Q: The target is a DUF1499 domain-containing protein from Alphaproteobacteria: MIMRNKPMLLDFQTIPGKRKPNSALALPGHATRTDADLESPIFPATVQQVRDAVVSIASREPRTHLLHLDREAMQAEFEQTSKVFRFPDKITVAFEAVDATHATLSIYSRAKLGYYDFGVNRKRVQRWLSELREMLGSANA
The starting design is a 75-residue minibinder: DIVKALSKLKRELFERLPQAKNKKEALEILKEMKKKMMKEFDKQVLKQGISEEEKEEILAEIYQFFDVMEELILQ

In silico complex, binder last:
């Protein structure tokens, strides 16, 4: 069996509650988990529009490329590497429709190596959420 | 530029580490190279108009790299 030919999807329920300080987890406000680092808003956009916006944001990020996009599971994964040492961070995004005109997402951004990231992953998630708000607006605005 | 300067020191580290005969020597090389990199980082920051965000990112990856290397040597 060749597992590398079919990308593994992340089950966000399996993400540990106690995590190394080299990650950031954003979840929607309706999520049953209470241990997210950040709250993802609901956007007045279709799930496809949210997906396309994330892909656009990632394409403009330095040293960032798409590893896979599963349109049926509505999950994407990206890798961003650091400038000097090429440290790999993984960013996994799961998209979720709230209704026909509203959607949200979960984001898990984490370093693959080491223990401390000095807030890099948290700042990345905050930046991506801020850019999404600018592109798509906010449901409560 | 700061990326090229630090990358040169990264190359020096990888040239020197295989010469270590034991873990103690490897850790001494790592400690010396970390000091060299921090000194070079400080020099390049004073020399160039680097944004605060870029300074923080590069500093973070220096610490992350040496923490990982130390962990690998101690395994």
């Amino acid at each position: 069996m060749i597992m590398r030919n079919k990308p593994m999807l992340l089950d966000f329920q399996t993400i540990p509650g106690k995590r190394k300080p080299n990650s950031a987890l954003a979840l929607p406000g309706h999520a049953t988990r209470t241990d997210a680092d950040l709250e993802s808003p609901i956007f007045p956009a279709t799930v496809q529009q949210v997906r396309d916006a994330v892909v656009s944001i990632a394409s403009r990020e330095p040293r960032t490329h798409l590893l896979h996009l599963d349109r049926e599971a509505m999950q994407a994964e990206f890798e961003q590497t650091s400038k000097v040492f090429r440290f790999p961070d993984k960013i996994t995004v799961a998209f979720e429709a709230v209704d026909a005109t509203h959607a949200t997402l979960s984001i898990y951004s984490r370093a693959k190596l080491g223990y401390y990231d000095f807030g890099v992953n948290r700042k990345r998630v905050q930046r991506w959420l801020s850019e999404l708000r600018e592109m798509l607006g906010s449901a409560n605005a | 530029d700061i990326v090229k300067a630090l990358s040169k020191l990264k190359r020096e580290l990888f040239e020197r580490l295989p010469q270590a005969k034991n873990k103690k020597e490897a850790l001494e090389i790592l400690k010396e190279m970390k000091k060299k990199m921090m000194k070079e980082f400080d020099k390049q920051v004073l020399k160039q108009g680097i944004s605060e965000e870029e300074k923080e990112e590069i500093l973070a990856e220096i610490y992350q790299f040496f923490d990982v290397m130390e962990e690998l040597i101690l395994q």
How does it sit?

A: Every structure and binding outcome here is a prediction, with no measured affinity behind it. The binder's third helix lies across two stretches of the target, S82 to F87 and L113 to F118. Binder E61 hydrogen-bonds to target S82 and the backbone of K83, V84 and F85. Binder V3, L6, K10, M37 and F65 gather around target V84 and F85, while A60 and Y63 meet target F118. Binder E54 and E56 form salt bridges with target K83 and K123.

Q: What does A60L+Q64L do to the binder?

A: Computed binding goes down sharply. L60 touches target F118 as alanine does, while L64 keeps target F87 but exchanges D117 for F118. Losing a polar group beside an aspartate may hurt, as may extra bulk at 60. The starting design remains the current lead.

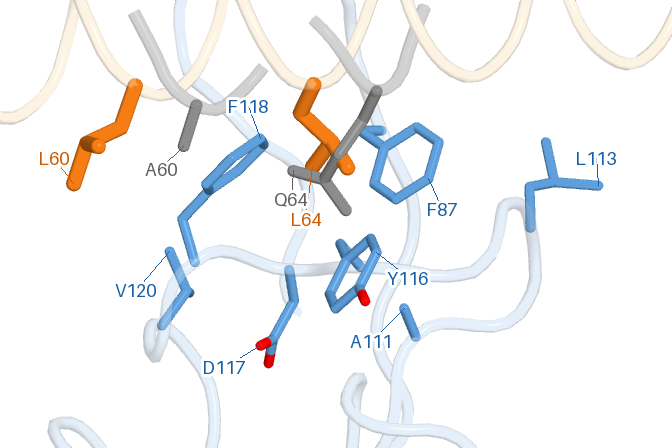
A60L+Q64L near target F87, D117 and F118, with old side chains gray, new ones orange and target residues blue. These views use one predicted model apiece and draw its polar contacts as dashes; some don't hold up in repeat predictions, and the text doesn't count them.

Q: And V3W+F65W?

A: This variant is a far poorer predicted binder, with no reliable placement on the target. In the current lead, V3 touches target K83 and V84, and F65 meets target F85 and F87. Either tryptophan could be too large.

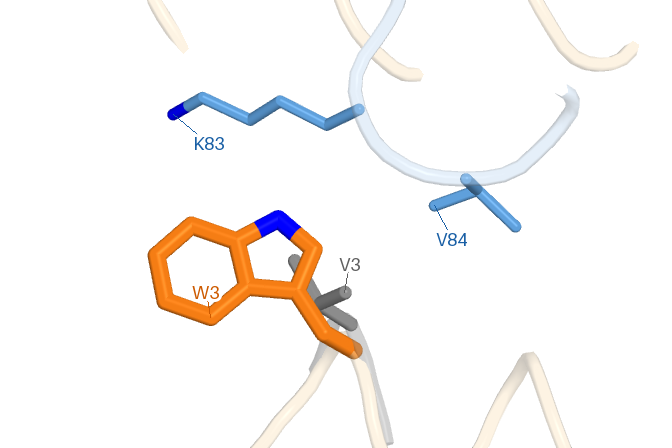
V3W beside target K83 and V84, overlaid on the earlier design's pose.

Q: What about K10W+M37L?

A: Computed binding falls steeply, and the pose becomes uncertain. Both original residues rest against target F85, and K10 also hydrogen-bonds to the backbone of target V84. The pair may disturb the fit around F85.

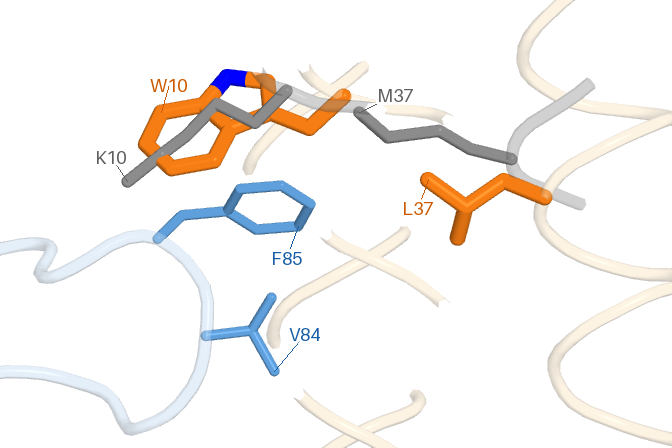
K10W+M37L near target V84 and F85.

Q: How does S7L+Q64R fare?

A: Computed binding goes up, making this the current lead. S7 only grazes target V84, whereas L7 packs against V84 and F85. R64 keeps target F87 and D117, adds F118 and forms a salt bridge with D89, though binder K10 loses its backbone hydrogen bond. Both better nonpolar cover and charge pairing are plausible causes, and their shares cannot be separated.

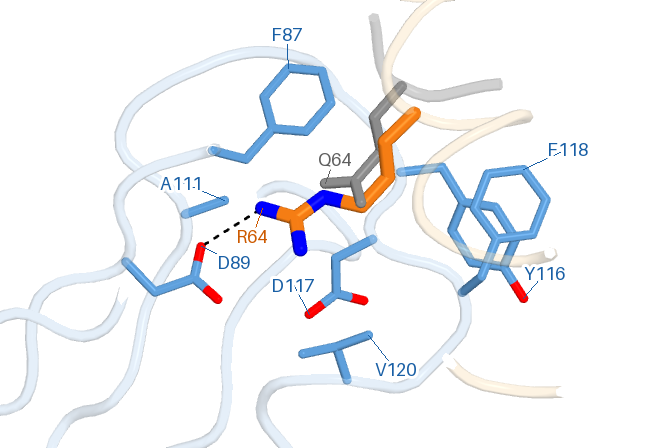
Q64R among target F87, D89, D117 and F118.

Q: What happens with E61W+Y63D?

A: The result is a much poorer predicted binder without a dependable pose. Tryptophan removes the carboxylate that bonds to the target's S82 to F85 stretch, and aspartate puts a charge where tyrosine meets target F118. Either could be costly.

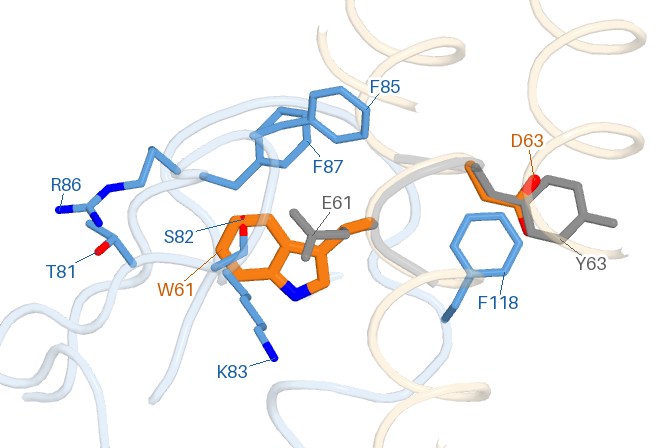
E61W+Y63D near target S82, K83, F85 and F118, overlaid on the earlier design's pose.

Q: And Y63L?

A: It is a better predicted binder and becomes the current lead. Both side chains touch target F118, so the contacts alone do not explain the gain. Leucine may fit the ring more comfortably, and it suits a helix well.

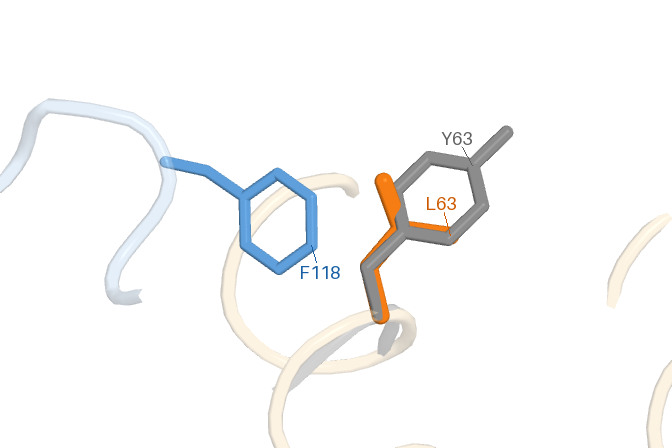
Y63L beside target F118.

Q: What does E54D do?

A: Computed binding holds about level, so E54 stays. The shorter aspartate still forms the salt bridge with target K83, whose flexible side chain can presumably reach either acid.

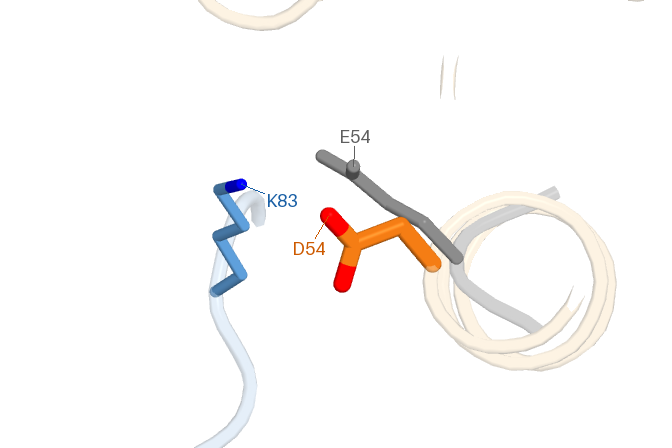
E54D beside target K83.

Q: How about R64P?

A: Computed binding drops a long way, and no trustworthy pose emerges. Proline removes the arginine that pairs with target D89 and lies against F87, D117 and F118. It also lacks a backbone NH and probably distorts the helix.

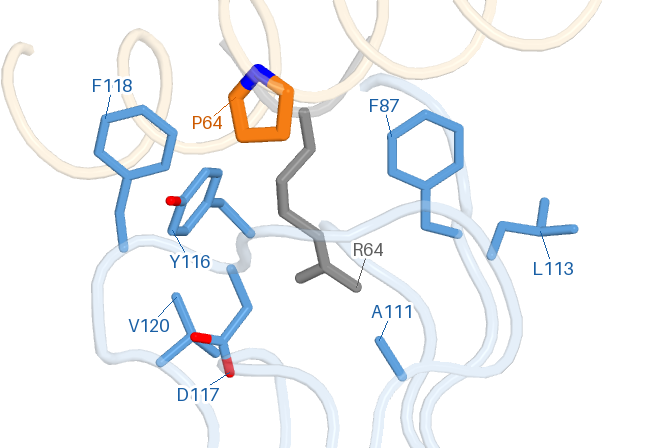
R64P near target F87, D117 and F118.

Q: And L63P?

A: This is a poorer predicted binder. P63 still touches target F118, and binder E57 gains a salt bridge with target R63. Helix strain or a smaller nonpolar surface may outweigh that addition.

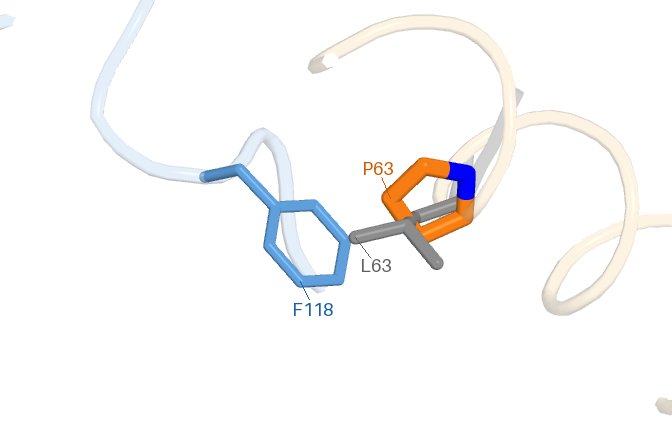
L63P beside target F118.

Q: What comes of I58V+L63I?

A: Computed binding goes down heavily. V58 packs against target V84, which I58 only brushes, and I63 keeps target F118, but binder R64 loses its contact with that ring. Both new residues branch next to the backbone, which helices tolerate less well than leucine's shape, though I58 already does so. Neither mutation can be blamed individually.

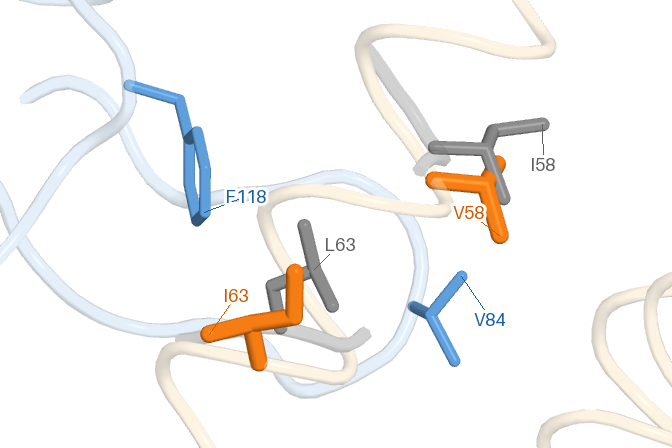
I58V+L63I near target V84 and F118.

Q: What about L63M?

A: Computed binding is essentially unchanged, and leucine is retained. Methionine meets target F118 too, suggesting that a flexible nonpolar side chain of similar size serves equally well.

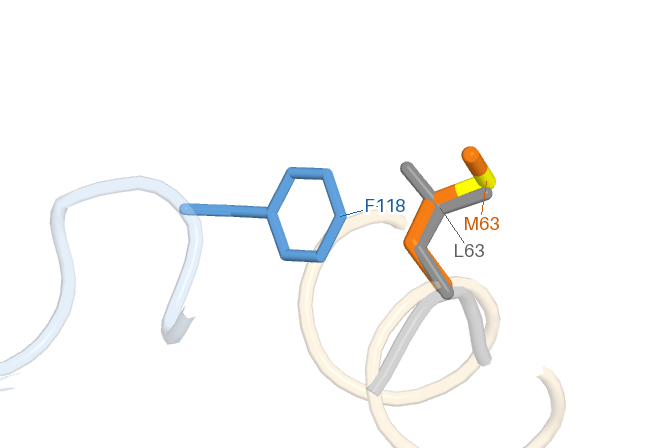
L63M beside target F118.

Q: How does D42E+R64F turn out?

A: It makes a poorer predicted binder. Neither acid at 42 has a lasting target contact. F64 keeps arginine's packing partners and adds target L113, G114 and Y116, but loses the salt bridge with D89. That suggests the charge is worth more than broader packing, although D42E may contribute.

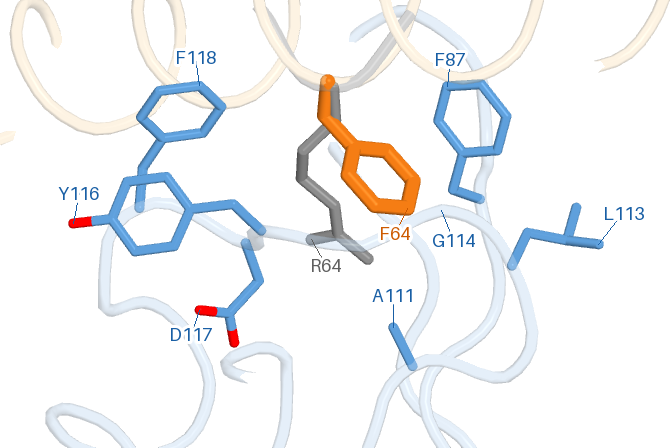
R64F among target F87, L113, G114, Y116, D117 and F118.

Q: And L63A?

A: Computed binding goes down. Alanine still reaches target F118, but probably covers too little of it. Since alanine favors helices, the loss points to a need for side-chain bulk here.

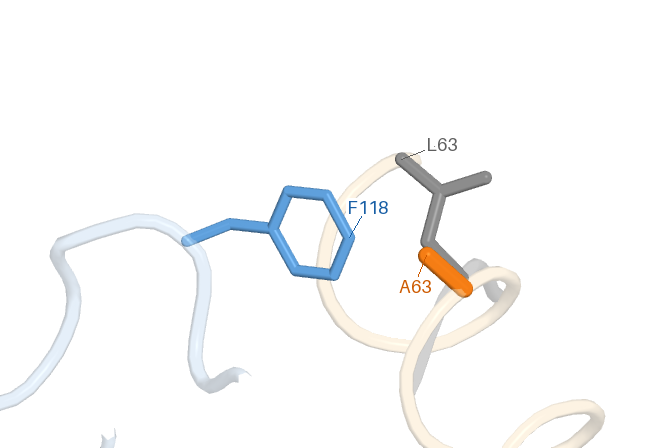
L63A beside target F118.

Q: What does L7W+E61P do?

A: The variant is a far poorer predicted binder, and its placement is unresolved. Proline cannot reproduce E61's hydrogen bonds to the target and may bend the helix. Tryptophan could also crowd target V84 and F85, where L7 sits.

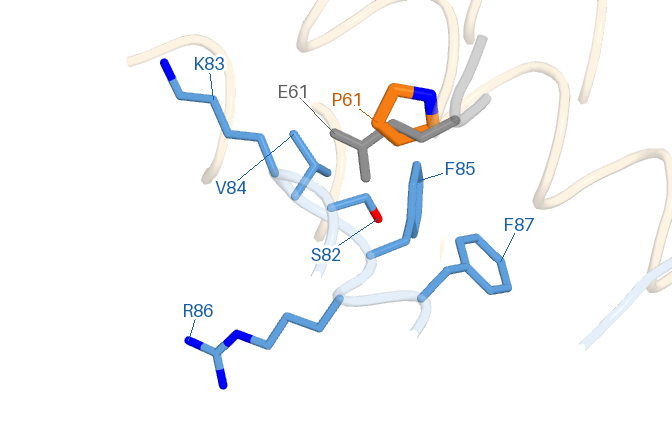
E61P near target S82, K83, V84 and F85.

Q: What about L6F+E56L?

A: Down goes computed binding. F6 keeps target V84, but binder L7 loses it, and L56 scarcely reaches target K123, giving up the salt bridge. Crowding, the lost charge pair or both could be responsible.

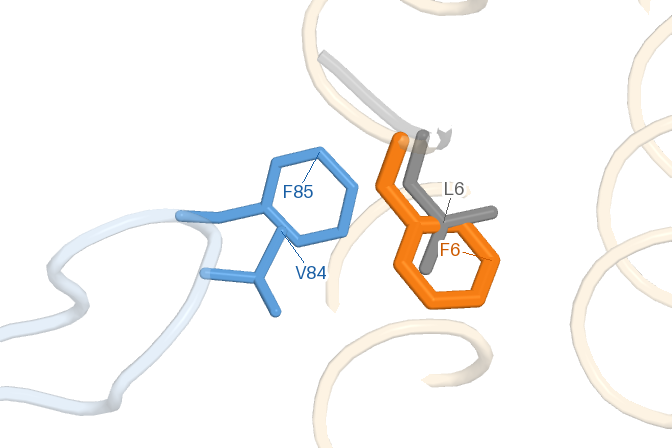
L6F near target V84 and F85.

Q: And M37W?

A: Computed binding stays much the same, so M37 remains. Tryptophan rests on target F85 as methionine does, while nearby contacts shuffle: binder V3 gains target V84 and L6 loses it. There seems to be room for the ring, but no net benefit.

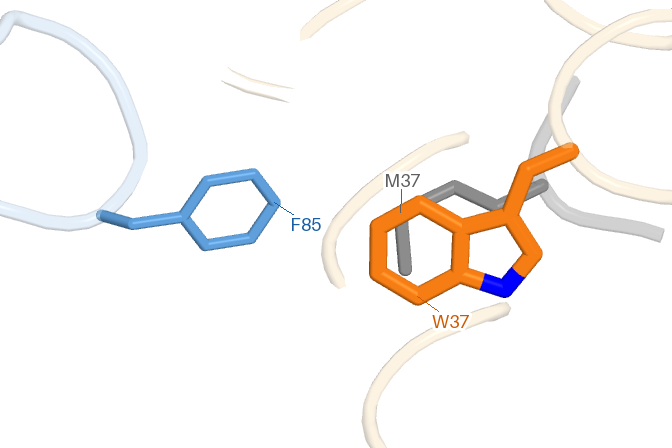
M37W beside target F85.

Q: How does E61D fare?

A: Computed binding goes up, and this variant takes over as the current lead. Aspartate keeps the hydrogen bonds to target S82 and the backbone of K83, V84 and F85, despite no longer packing on S82 or F87. Binder E57 gains a salt bridge with target R63 and packs against K83, and binder D67 bonds to the backbone of target Y115. The shorter side chain may let the helix settle closer. The E57 bridge also appears in poorer predicted binders, so it is unlikely to be the whole explanation.

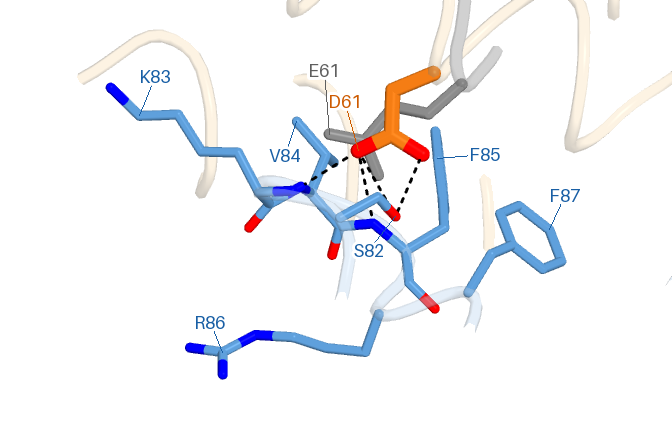
E61D near target S82, K83, V84 and F85.

Q: What happens with F65D?

A: It yields a poorer predicted binder. D65 still touches target F85 and F87 and adds a hydrogen bond to S82, but binder L7 loses target F85 and binder E57 loses target R63 and K83. A charge between two aromatic rings, close to binder D61, probably costs more than the new bond returns.

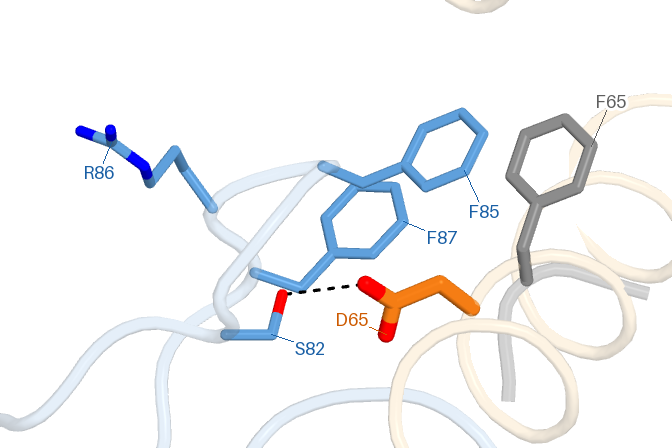
F65D near target S82, F85 and F87.

Q: And E71Q?

A: Computed binding barely moves, and E71 is kept. Both side chains lie against target G114, so the charge appears to matter little.

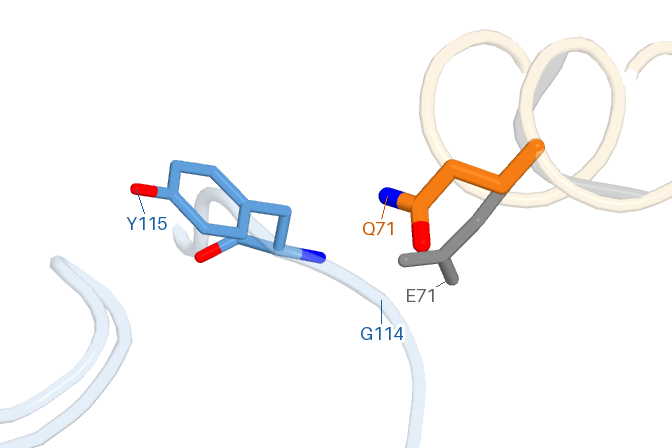
E71Q beside target G114 and Y115.

Q: Which design comes out best overall?

A: The one carrying S7L+E61D+Y63L+Q64R, a far better predicted binder than the start, with a confidently modelled interface: DIVKALLKLKRELFERLPQAKNKKEALEILKEMKKKMMKEFDKQVLKQGISEEEKEEILADILRFFDVMEELILQ

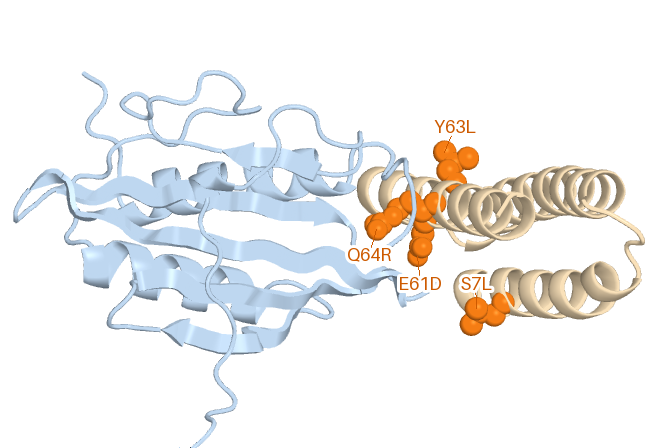
The final complex, with the target pale blue, the binder pale orange and side chains that differ from the start as orange spheres.

Q: What does this target want from a binder?

A: The predictions favor a polar anchor surrounded by nonpolar packing. At binder position 61, they prefer aspartate to glutamate for gripping target S82 and the neighboring backbone. At 63, they favor a medium-sized nonpolar residue, leucine or methionine, against target F118, and at 65, phenylalanine over aspartate against target F85 and F87. Arginine at 64, pairing with target D89, and leucine at 7, covering target V84 and F85, are supported as a pair. At the edges, either acid serves at 54, methionine or tryptophan at 37, and glutamate or glutamine at 71.

The predictions argue against proline in the third helix, alanine at 63 and aspartate at 65. Large aromatics at 3, 6, 7, 10 and 61, tryptophan at 65, and leucine or phenylalanine at 64 also deserve caution, though each appears only alongside another mutation. Extra contacts alone do not ensure better computed binding.